# Side-chain replacements in a nanobody against a Barstar domain-containing protein

The target is a Barstar (barnase inhibitor) domain-containing protein from a Bacteroidales bacterium, and the binder is a nanobody; each chain is numbered sequentially.

Target sequence: MIFEIRREILGCELQNYDKRKTRFVFIGPDLTDKHSLLKIISDELGFPDYFGFNWDALDECLRDLHWLTENYVVFVINEKNRILSKEPIGQKNVFFSCLNDASDFWDNINDALESRALLSDLVFDVYYVED

Starting binder sequence: QVQLQESGGGLVQAGGSLRLSCAASGSTSSIRHMGWYRQAPGKQRELVAVIGNVATNYADSVKGRFTISRDNAKNTVYLQMDSLRPEDTAVYYCNAQIISTTRIDYWGQGTQVTVSS

The predicted pose of the binder on its target:
Amino acid sequence: MIFEIRREILGCELQNYDKRKTRFVFIGPDLTDKHSLLKIISDELGFPDYFGFNWDALDECLRDLHWLTENYVVFVINEKNRILSKEPIGQKNVFFSCLNDASDFWDNINDALESRALLSDLVFDVYYVED
Amino acid sequence: QVQLQESGGGLVQAGGSLRLSCAASGSTSSIRHMGWYRQAPGKQRELVAVIGNVATNYADSVKGRFTISRDNAKNTVYLQMDSLRPEDTAVYYCNAQIISTTRIDYWGQGTQVTVSS
């Protein structure tokens, strides 16, 4: 699920996640280039060694996540207009599309089920923090 | 077990307003977020608005016109719909997601909203 939230109330919103079952990925304006951003995401989410450090590879890995044991993936995006500051503006929009598409994918993963068990119980939440 | 009961649907003129309510009952302490979805005939169900503890989000088509709010004391979520358009005509469904050892979604029966031109 995708959310917009003020910084002063972020802690209140996140307090109910079980930290033992949740992977938090904090993204902020210190991540100025594409490789640094993809490296942090890869490290925090344990991407396979074949991860290609490009947007298509990110999209595929965010729709997979089968190697995770946690049920919750939570991205917290601080100051979204200031991340990837060394990259063209179009790169930032591709990144956000990857996150939003992943969130929509996991939200709808079980919608095609008629009378079967869940395909996945993974929750993919994205918080865009407003100043 | 969570039960969701929608109310407040009906027929309204374009430019008018409606307020939908969704009362949650049963094991409500595990609800992480609640939302409103809508489905027009022959279309896919789409997200309208969602609320977590306090965080909200809206579909682009309803931003500035619709407001989601939550009354935790009543376990009730509201959708205030202003400046209604014929395109908002749909069945509106309440949804609640339980976050526990398994992901569980609960759905209401839906309430019809019809906006006449």

Structures and binding outcomes alike are computed from modelled complexes, and none of them is measured.

## Trial 1: G52R/N53I/A55V

For the G52R/N53I/A55V variant, the interface with the target is predicted to bind worse than that of the starting design, which remains the running best. All three positions lie in CDR2, the nanobody's second binding loop. In the starting design, binder Gly52 only grazes target Phe3 and Glu13. Asn53 uses its side chain to hydrogen-bond the backbone of target Cys12, and its own backbone bonds Glu13. Ala55 nestles among Phe3, Ile5, Glu13 and Tyr127. The variant has no reliable modelled placement, so its new contacts cannot be read. One plausible factor is that isoleucine cannot replace asparagine's side-chain hydrogen bond, but the three replacements are not separated.

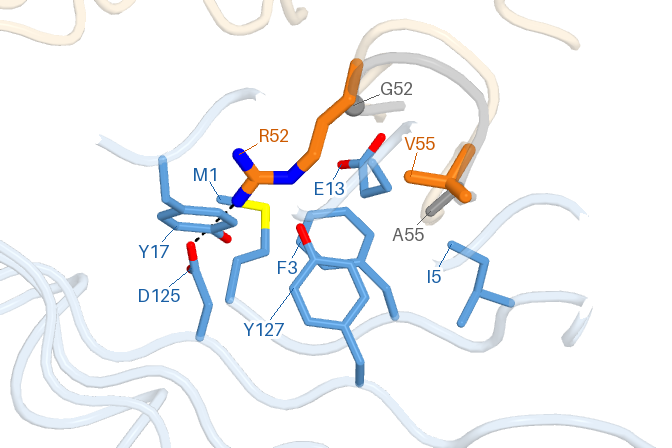
G52R and A55V in close-up, with the old side chains gray, the new ones orange and target residues, including Phe3, Glu13 and Tyr127, blue. The close-ups each come from a single predicted structure, whose polar contacts are dashed; only those that persist from model to model count as bonds in the text.

## Trial 2: N53L/V54W/T101D

Taken together, N53L/V54W/T101D appears, in the prediction, to favor binding by a clear margin, and the variant becomes the running best. In CDR2, Leu53 gives up the side-chain bond to Cys12 but keeps its backbone bond to target Glu13 and adds contact with Asn16. Trp54 still lies against Ile9 and keeps its backbone bond to Glu13. In CDR3, the third binding loop, residue 101 goes from light contact to a backbone hydrogen bond with target Asn71, while Arg103 gains a backbone bond to Asp121. Tryptophan's larger nonpolar surface probably suits Ile9 better than valine's, though the gain belongs to the set and cannot be assigned to one member.

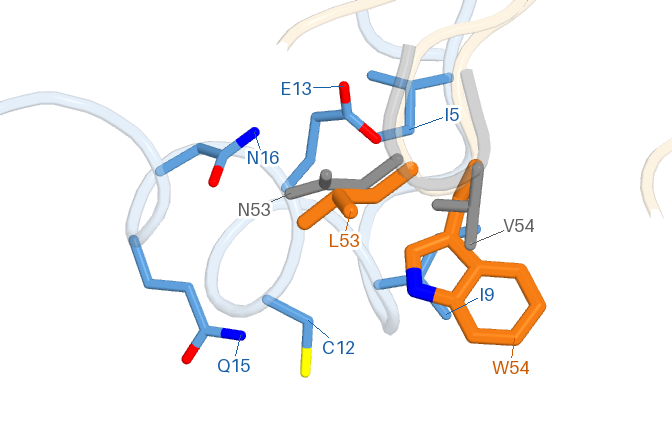
N53L and V54W in close-up, beside target residues Ile9, Cys12, Glu13 and Asn16.

## Trial 3: G52Y/I99P

The G52Y/I99P variant is built from the running best; toward the target, it is predicted to be much the weaker binder, and it is not carried forward. Tyr52, in CDR2, does gain contacts, lying against target Phe3, Glu13 and Tyr17 where glycine made almost none. In CDR3, Ile99 touches Asn16, whereas Pro99 touches Val123 instead. Meanwhile, Leu53 and Ala55 both lose their backbone hydrogen bonds to Glu13. The added aromatic contact probably does not repay those lost polar bonds. Which replacement disturbs them is not resolved.

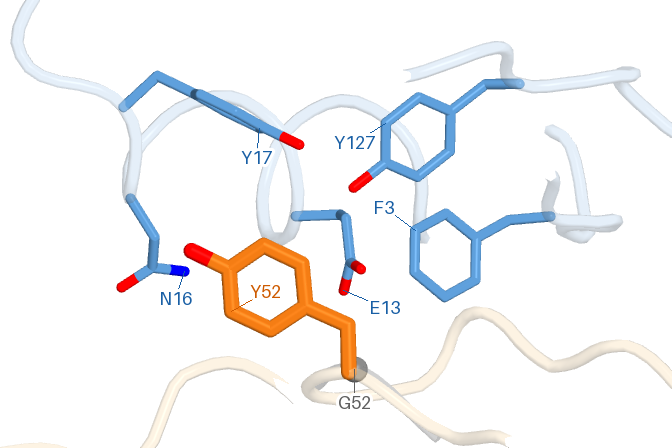
G52Y in close-up, with target residues Phe3, Glu13 and Tyr17 among those drawn.

## Trial 4: R32P/I99L

R32P/I99L is predicted to render the binder less potent at binding the target, by a clear margin, so the running best stands. Arg32, in CDR1, the first binding loop, rests on target Tyr17 and Tyr72 and forms a salt bridge with Asp125. Pro32 touches only Asn16. Leu99 keeps the Asn16 contact of Ile99 and reaches Tyr17 and Tyr72 as well. Elsewhere, Leu53 loses its contact with Glu13, and Arg103 its backbone bond to Asp121. The likeliest cost is the salt bridge, since proline has no charge to offer Asp125.

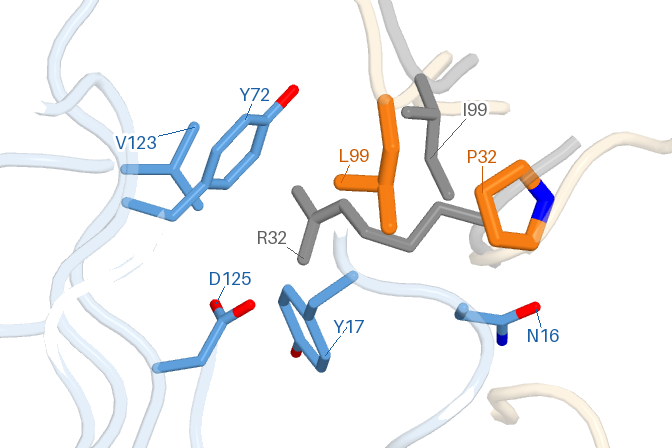
R32P and I99L in close-up, with target residues Asn16, Tyr17, Tyr72 and Asp125 among those drawn.

## Trial 5: R32Y/A55T/D101Y

There is reason to expect that R32Y/A55T/D101Y makes binding to the target much weaker, and the running best is unchanged. Before the change, Arg32 pairs with target Asp125, Ala55 sits against Phe3, Ile5, Glu13 and Tyr127 with a backbone bond to Glu13, and Asp101 bonds Asn71 through its backbone. The model does not place the new interface with confidence, so the fate of these contacts is unknown. Tyrosine is uncharged and cannot restore the salt bridge to Asp125, which may contribute. The shares of the other two replacements stay open.

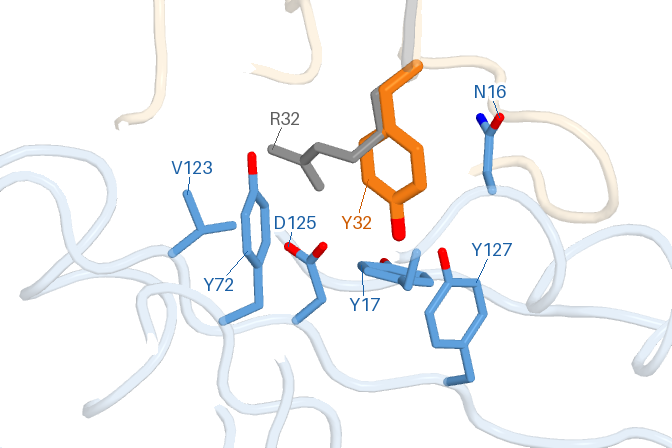
R32Y in close-up, laid onto the earlier design's pose, near target residues Tyr17, Tyr72 and Asp125.

## Trial 6: V50L/I99H/S100W

For the V50L/I99H/S100W variant, the interface with the target is predicted to bind far worse, and the variant is set aside. Val50, in CDR2, contacts target Met1 and Phe3. In CDR3, Ile99 touches Asn16, and Ser100 makes a backbone hydrogen bond to Tyr72. No dependable arrangement emerges for the three new side chains. Tryptophan is far bulkier than serine and may be hard to fit next to Tyr72, but this is only an inference, and the leucine and histidine could matter as much.

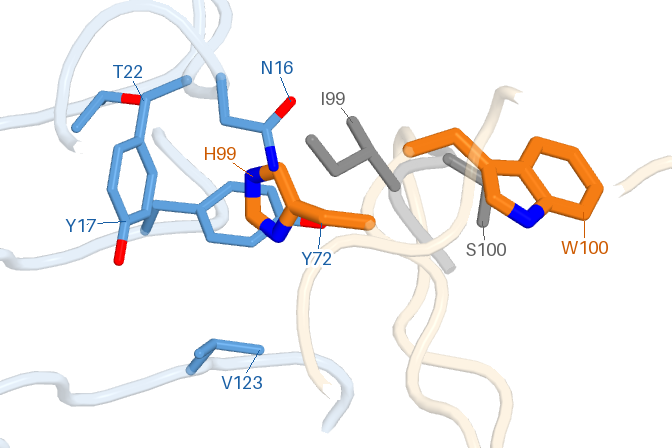
S100W and I99H in close-up, laid onto the earlier design's pose, near target residues Asn16 and Tyr72.

## Trial 7: A55S/I99M/S100K

Taken together, A55S/I99M/S100K appears, in the prediction, to disfavor binding strongly; the running best is kept. Ala55 is the small CDR2 residue surrounded by target Phe3, Ile5, Glu13 and Tyr127. Ile99 and Ser100 are the CDR3 residues next to Asn16 and Tyr72. The modelled complex is too uncertain to show what the replacements do. Serine puts a polar group where alanine meets a partly nonpolar surface, a possible handicap, yet the lysine and methionine may be responsible instead.

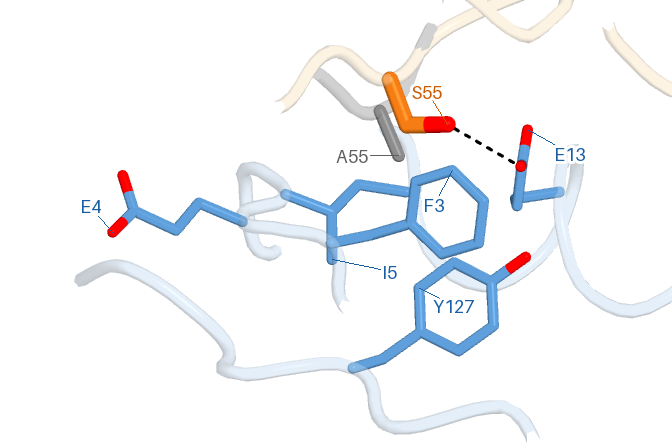
A55S in close-up, with target residues Phe3, Ile5, Glu13 and Tyr127 among those drawn.

## Trial 8: R32Q/T56S/N57H

The R32Q/T56S/N57H variant is built from the running best; toward the target, it is predicted to be much the weaker binder, and it goes no further. Arg32 holds target Asp125 by a salt bridge. In CDR2, Thr56 pairs backbone to backbone with Glu4, and the side chain of Asn57 hydrogen-bonds the backbone of Ile2. The variant's interface is not modelled with confidence. Glutamine is polar but uncharged, so losing the ionic pairing with Asp125 is a reasonable partial explanation.

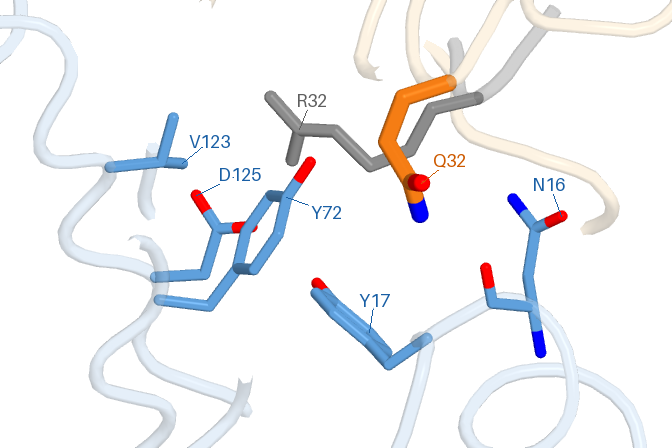
R32Q in close-up, with target residues Tyr17, Tyr72 and Asp125 among those drawn.

## Trial 9: G52R/D101V

G52R/D101V is predicted to render the binder more potent at binding the target, by a clear margin, and the variant becomes the running best. Gly52 merely grazes target Phe3 and Glu13. Arg52 lies against Phe3, Glu13, Asn16 and Tyr17, forms a salt bridge with Glu13, and hydrogen-bonds both that residue's backbone and Asn16. Val101 gives up the backbone bond to Asn71 and only skims Asp121. Other losses are His33 against Phe3, Ile99 against Asn16, and the backbone bond from Arg103 to Asp121. Arginine's positive charge beside Glu13 probably outweighs them, although D101V is not tested separately.

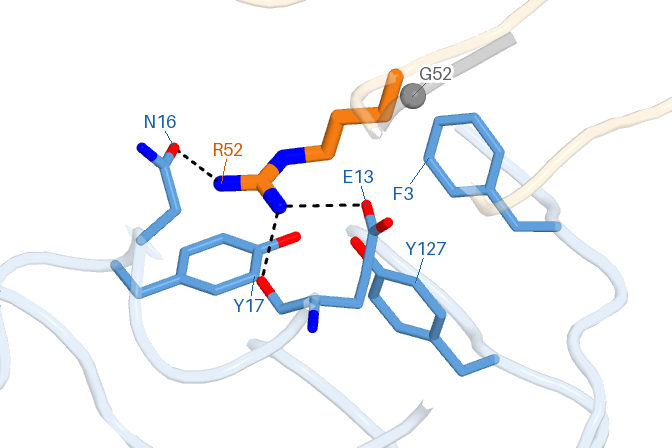
G52R in close-up, with target residues Phe3, Glu13, Asn16 and Tyr17 among those drawn.

## Trial 10: V50T/R52N/I99L

There is reason to expect that V50T/R52N/I99L makes binding to the target much weaker, and the running best stays in place. Thr50 keeps contact with target Met1 but leaves Phe3. Asn52 still hydrogen-bonds Glu13 and adds a bond to Tyr127, but the salt bridge is gone, along with the contacts to Asn16 and Tyr17. Leu99 stays on Tyr72, bonds it through its backbone and reaches Val123. Arg32 loses its salt bridge with Asp125, and Leu53 its backbone bond to Glu13. The loss of charge pairing on both acidic residues is the likeliest reason.

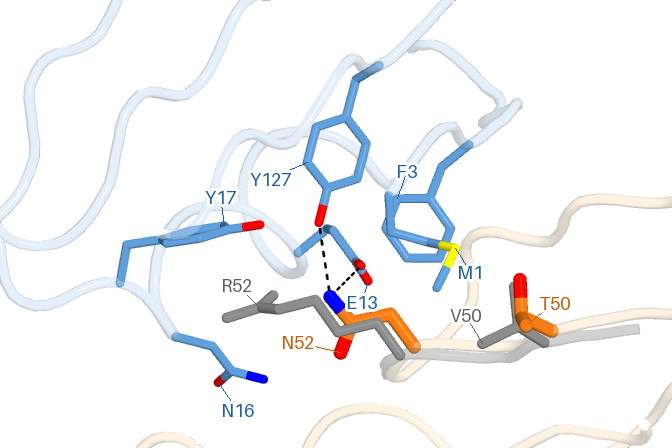
R52N and V50T in close-up, with target residues Met1, Phe3, Glu13 and Tyr127 among those drawn.

## Trial 11: R52L/T56V

For the R52L/T56V variant, the interface with the target is predicted to bind far worse, and it does not advance. Arg52 anchors on target Glu13 and Asn16, while Thr56 pairs backbone to backbone with Glu4. The variant's pose is too uncertain to reveal which contacts survive. Leucine is nonpolar and cannot form a salt bridge with Glu13, a likely part of the loss. The effect of valine at 56 is not isolated.

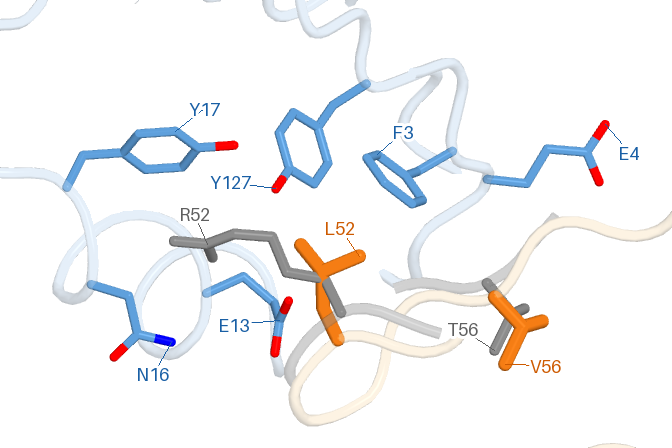
R52L and T56V in close-up, with target residues Glu4, Glu13 and Asn16 among those drawn.

## Trial 12: R52G/W54G

Taken together, R52G/W54G appears, in the prediction, to disfavor binding by a clear margin, so the running best holds. Gly52 is left with only a light touch on target Glu13. Gly54 keeps the backbone bond to Glu13 but loses tryptophan's contacts with Ile9, Cys12 and Glu13. Lys63, in the framework, also loses its salt bridge with Glu4. Small gains appear: Leu53 reaches Cys12, Ile99 touches Asn16, and Ser100 bonds Tyr72 through its backbone. They probably cannot make up for removing two large side chains at once.

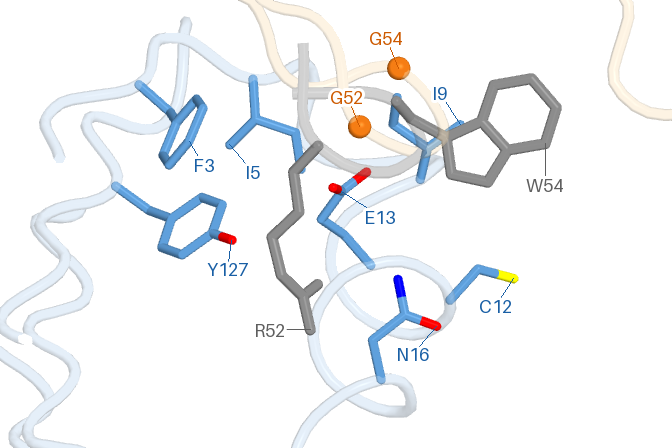
R52G and W54G in close-up, with target residues Ile9, Cys12, Glu13 and Asn16 among those drawn.

## Trial 13: R52G/L53N/I104E

The R52G/L53N/I104E variant is built from the running best; toward the target, it is predicted to be much the weaker binder, and it is dropped. Gly52 again loses arginine's bonds to target Glu13 and Asn16. Asn53 keeps the backbone bond to Glu13 but not leucine's contact with Asn16. Residue 104, in CDR3, has no steady target contact before or after, so the contacts do not show what glutamate does there. His33 regains Phe3 and Thr102 meets Asp121. The missing arginine charge is the clearest deficit, though not a proven sole cause.

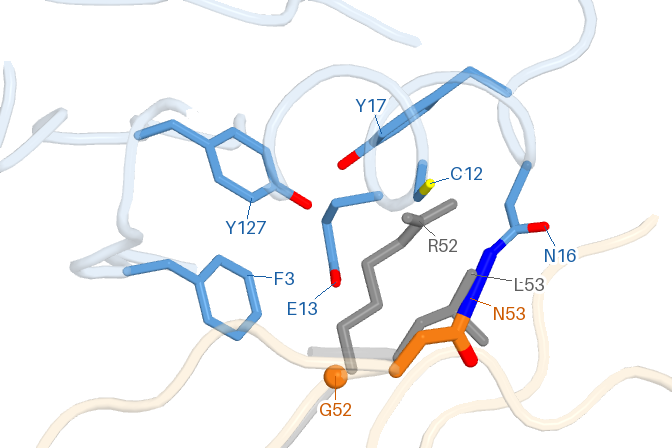
R52G and L53N in close-up, with target residues Phe3, Glu13 and Asn16 among those drawn.

## Trial 14: V50S/R52S/W54L

V50S/R52S/W54L is predicted to render the binder far less potent at binding the target, and the running best remains. All three CDR2 side chains are in use beforehand: Val50 on target Met1 and Phe3, Arg52 on Glu13 and its neighbors, and Trp54 on Ile9, Cys12 and Glu13. The replacements yield no trustworthy pose. Each new side chain is smaller than the old one or lacks its charge, so reduced contact is a fair inference, without a ranking among the three.

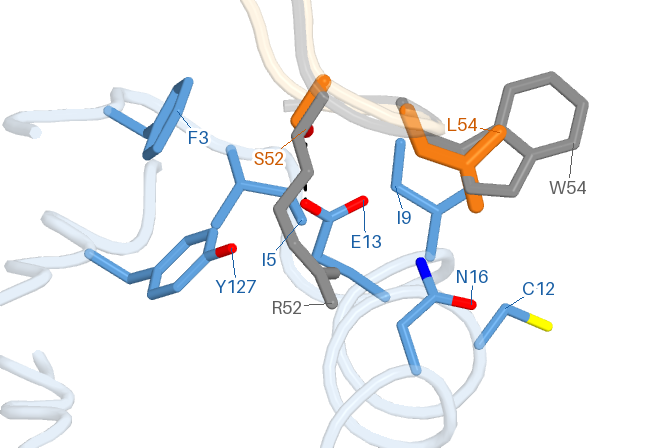
R52S and W54L in close-up, with target residues Ile9, Cys12, Glu13 and Asn16 among those drawn.

## Trial 15: A55Q/N57H/R103K

There is reason to expect that A55Q/N57H/R103K makes binding to the target much weaker, and the running best is retained. Ala55 sits among target Phe3, Ile5, Glu13 and Tyr127. The side chain of Asn57 bonds the backbone of Ile2, and that of Arg103, in CDR3, bonds the backbones of Trp106 and Leu122. The new interface is not placed reliably. Glutamine is much larger than alanine and may crowd the site, but the data do not separate it from the other two.

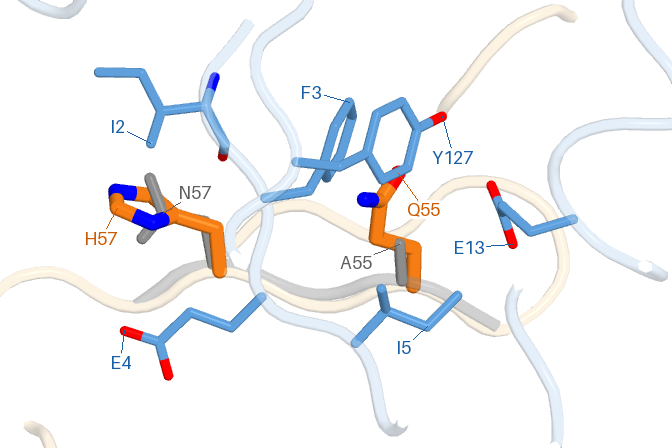
A55Q and N57H in close-up, laid onto the earlier design's pose, near target residues Ile2, Phe3, Glu13 and Tyr127.

## Trial 16: V50K/R103K

For the V50K/R103K variant, the interface with the target is predicted to bind about as well as before, so the running best is not replaced. Lys50 keeps contact with target Met1 but loses Phe3. Lys103 retains the side-chain bonds to the backbones of Trp106 and Leu122 and adds a backbone bond to Asn110. Leu53 loses its backbone bond to Glu13. Lysine resembles arginine in charge and length, which may explain why position 103 keeps its role; gains and losses seem roughly to cancel.

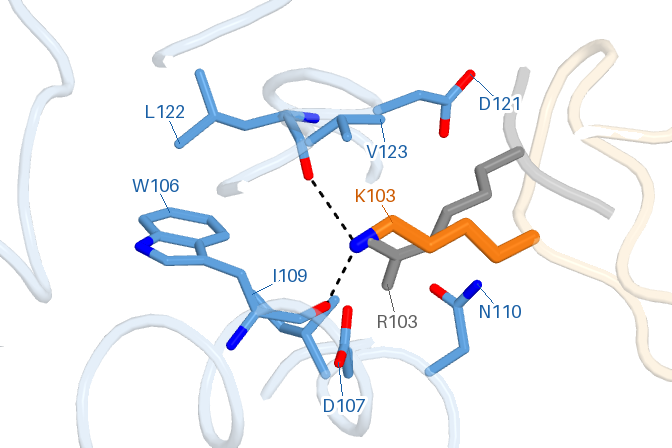
R103K in close-up, with target residues Trp106, Asn110 and Leu122 among those drawn.

## Trial 17: V101Y/R103W

Taken together, V101Y/R103W appears, in the prediction, to disfavor binding strongly, and the running best is unaltered. Val101 barely meets target Asp121, so little contact is at stake there. Arg103 matters more, with its side chain bonded to the backbones of Trp106 and Leu122. The variant has no dependable pose. Tryptophan lacks arginine's charge and is poorly equipped to replace both bonds, a probable factor, while the bulk of Tyr101 may add to the problem.

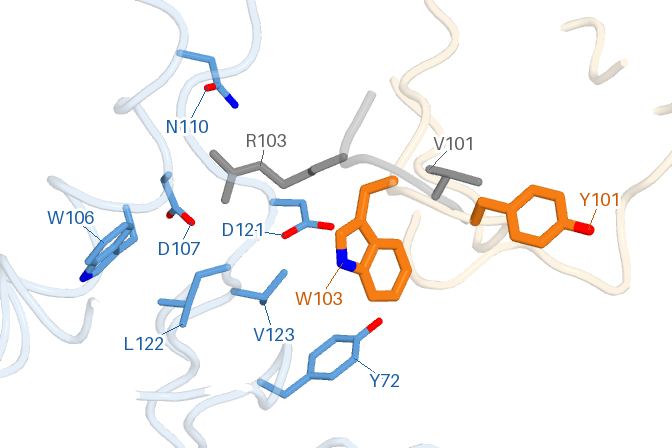
R103W and V101Y in close-up, with target residues Trp106, Asp121 and Leu122 among those drawn.

## Trial 18: R32I/N57S

The R32I/N57S variant is built from the running best; toward the target, it is predicted to be much the weaker binder, and it is not adopted. Ile32 has no charge for target Asp125 and only brushes Asn16. Ser57 keeps the side-chain bond to the backbone of Ile2 and touches Met1 and Phe3. Arg52 now forms a salt bridge with Asp125 and abandons its salt bridge and backbone-directed bond at Glu13. One arginine apparently cannot serve both acidic residues, which probably explains much of the loss.

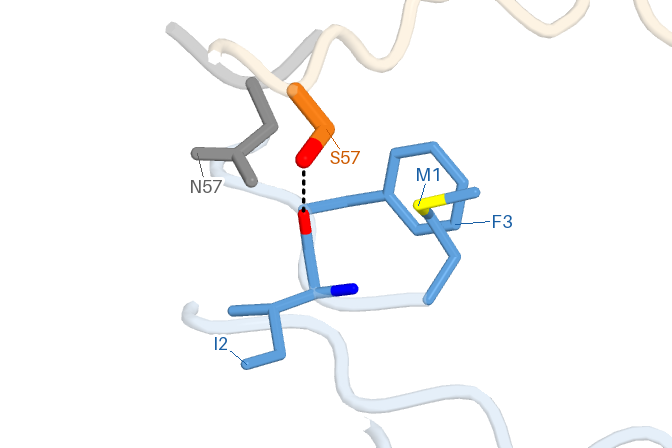
N57S in close-up, with target residues Met1, Ile2 and Phe3 drawn.

## The final design

The best design overall is the one from trial 9, which carries G52R/N53L/V54W/T101V relative to the start. It is predicted to bind far better than the starting design, and its modelled interface is held with moderate confidence.

Final binder sequence: QVQLQESGGGLVQAGGSLRLSCAASGSTSSIRHMGWYRQAPGKQRELVAVIRLWATNYADSVKGRFTISRDNAKNTVYLQMDSLRPEDTAVYYCNAQIISVTRIDYWGQGTQVTVSS

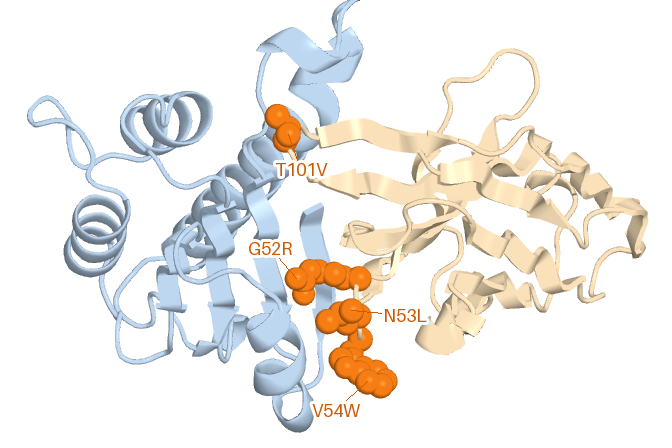
The whole final complex, with the target pale blue, the binder pale orange and the side chains that differ from the start shown as orange spheres.

## What this target wants from a binder

The predictions favor a CDR2 that carries most of the interface, with positive charges facing the target's acidic residues. Position 52 suits arginine, which reaches Glu13 and Asn16; every later replacement there accompanies a loss. Position 32 likewise favors arginine opposite Asp125, and the uncharged side chains tried there all fare worse. Position 54 favors a large aromatic side chain against Ile9 and Cys12, and position 53 accepts leucine.

Position 55 is best left as alanine, since both larger and more polar residues accompany losses. Thr56 and Asn57, which hold Glu4 and Ile2, are also best kept. At position 103, a long, positively charged side chain is favored for the backbones of Trp106 and Leu122; lysine is tolerated in one pairing, while tryptophan appears in a large loss. Position 50 is less clear, because lysine is tolerated there but leucine, threonine and serine all accompany losses. In CDR3, isoleucine at 99 and serine at 100 are the safer choices, and tyrosine at 101 is better avoided.

Most of these replacements are tried in company, so the lessons for single positions remain provisional, and whether any of these designs truly binds is unknown.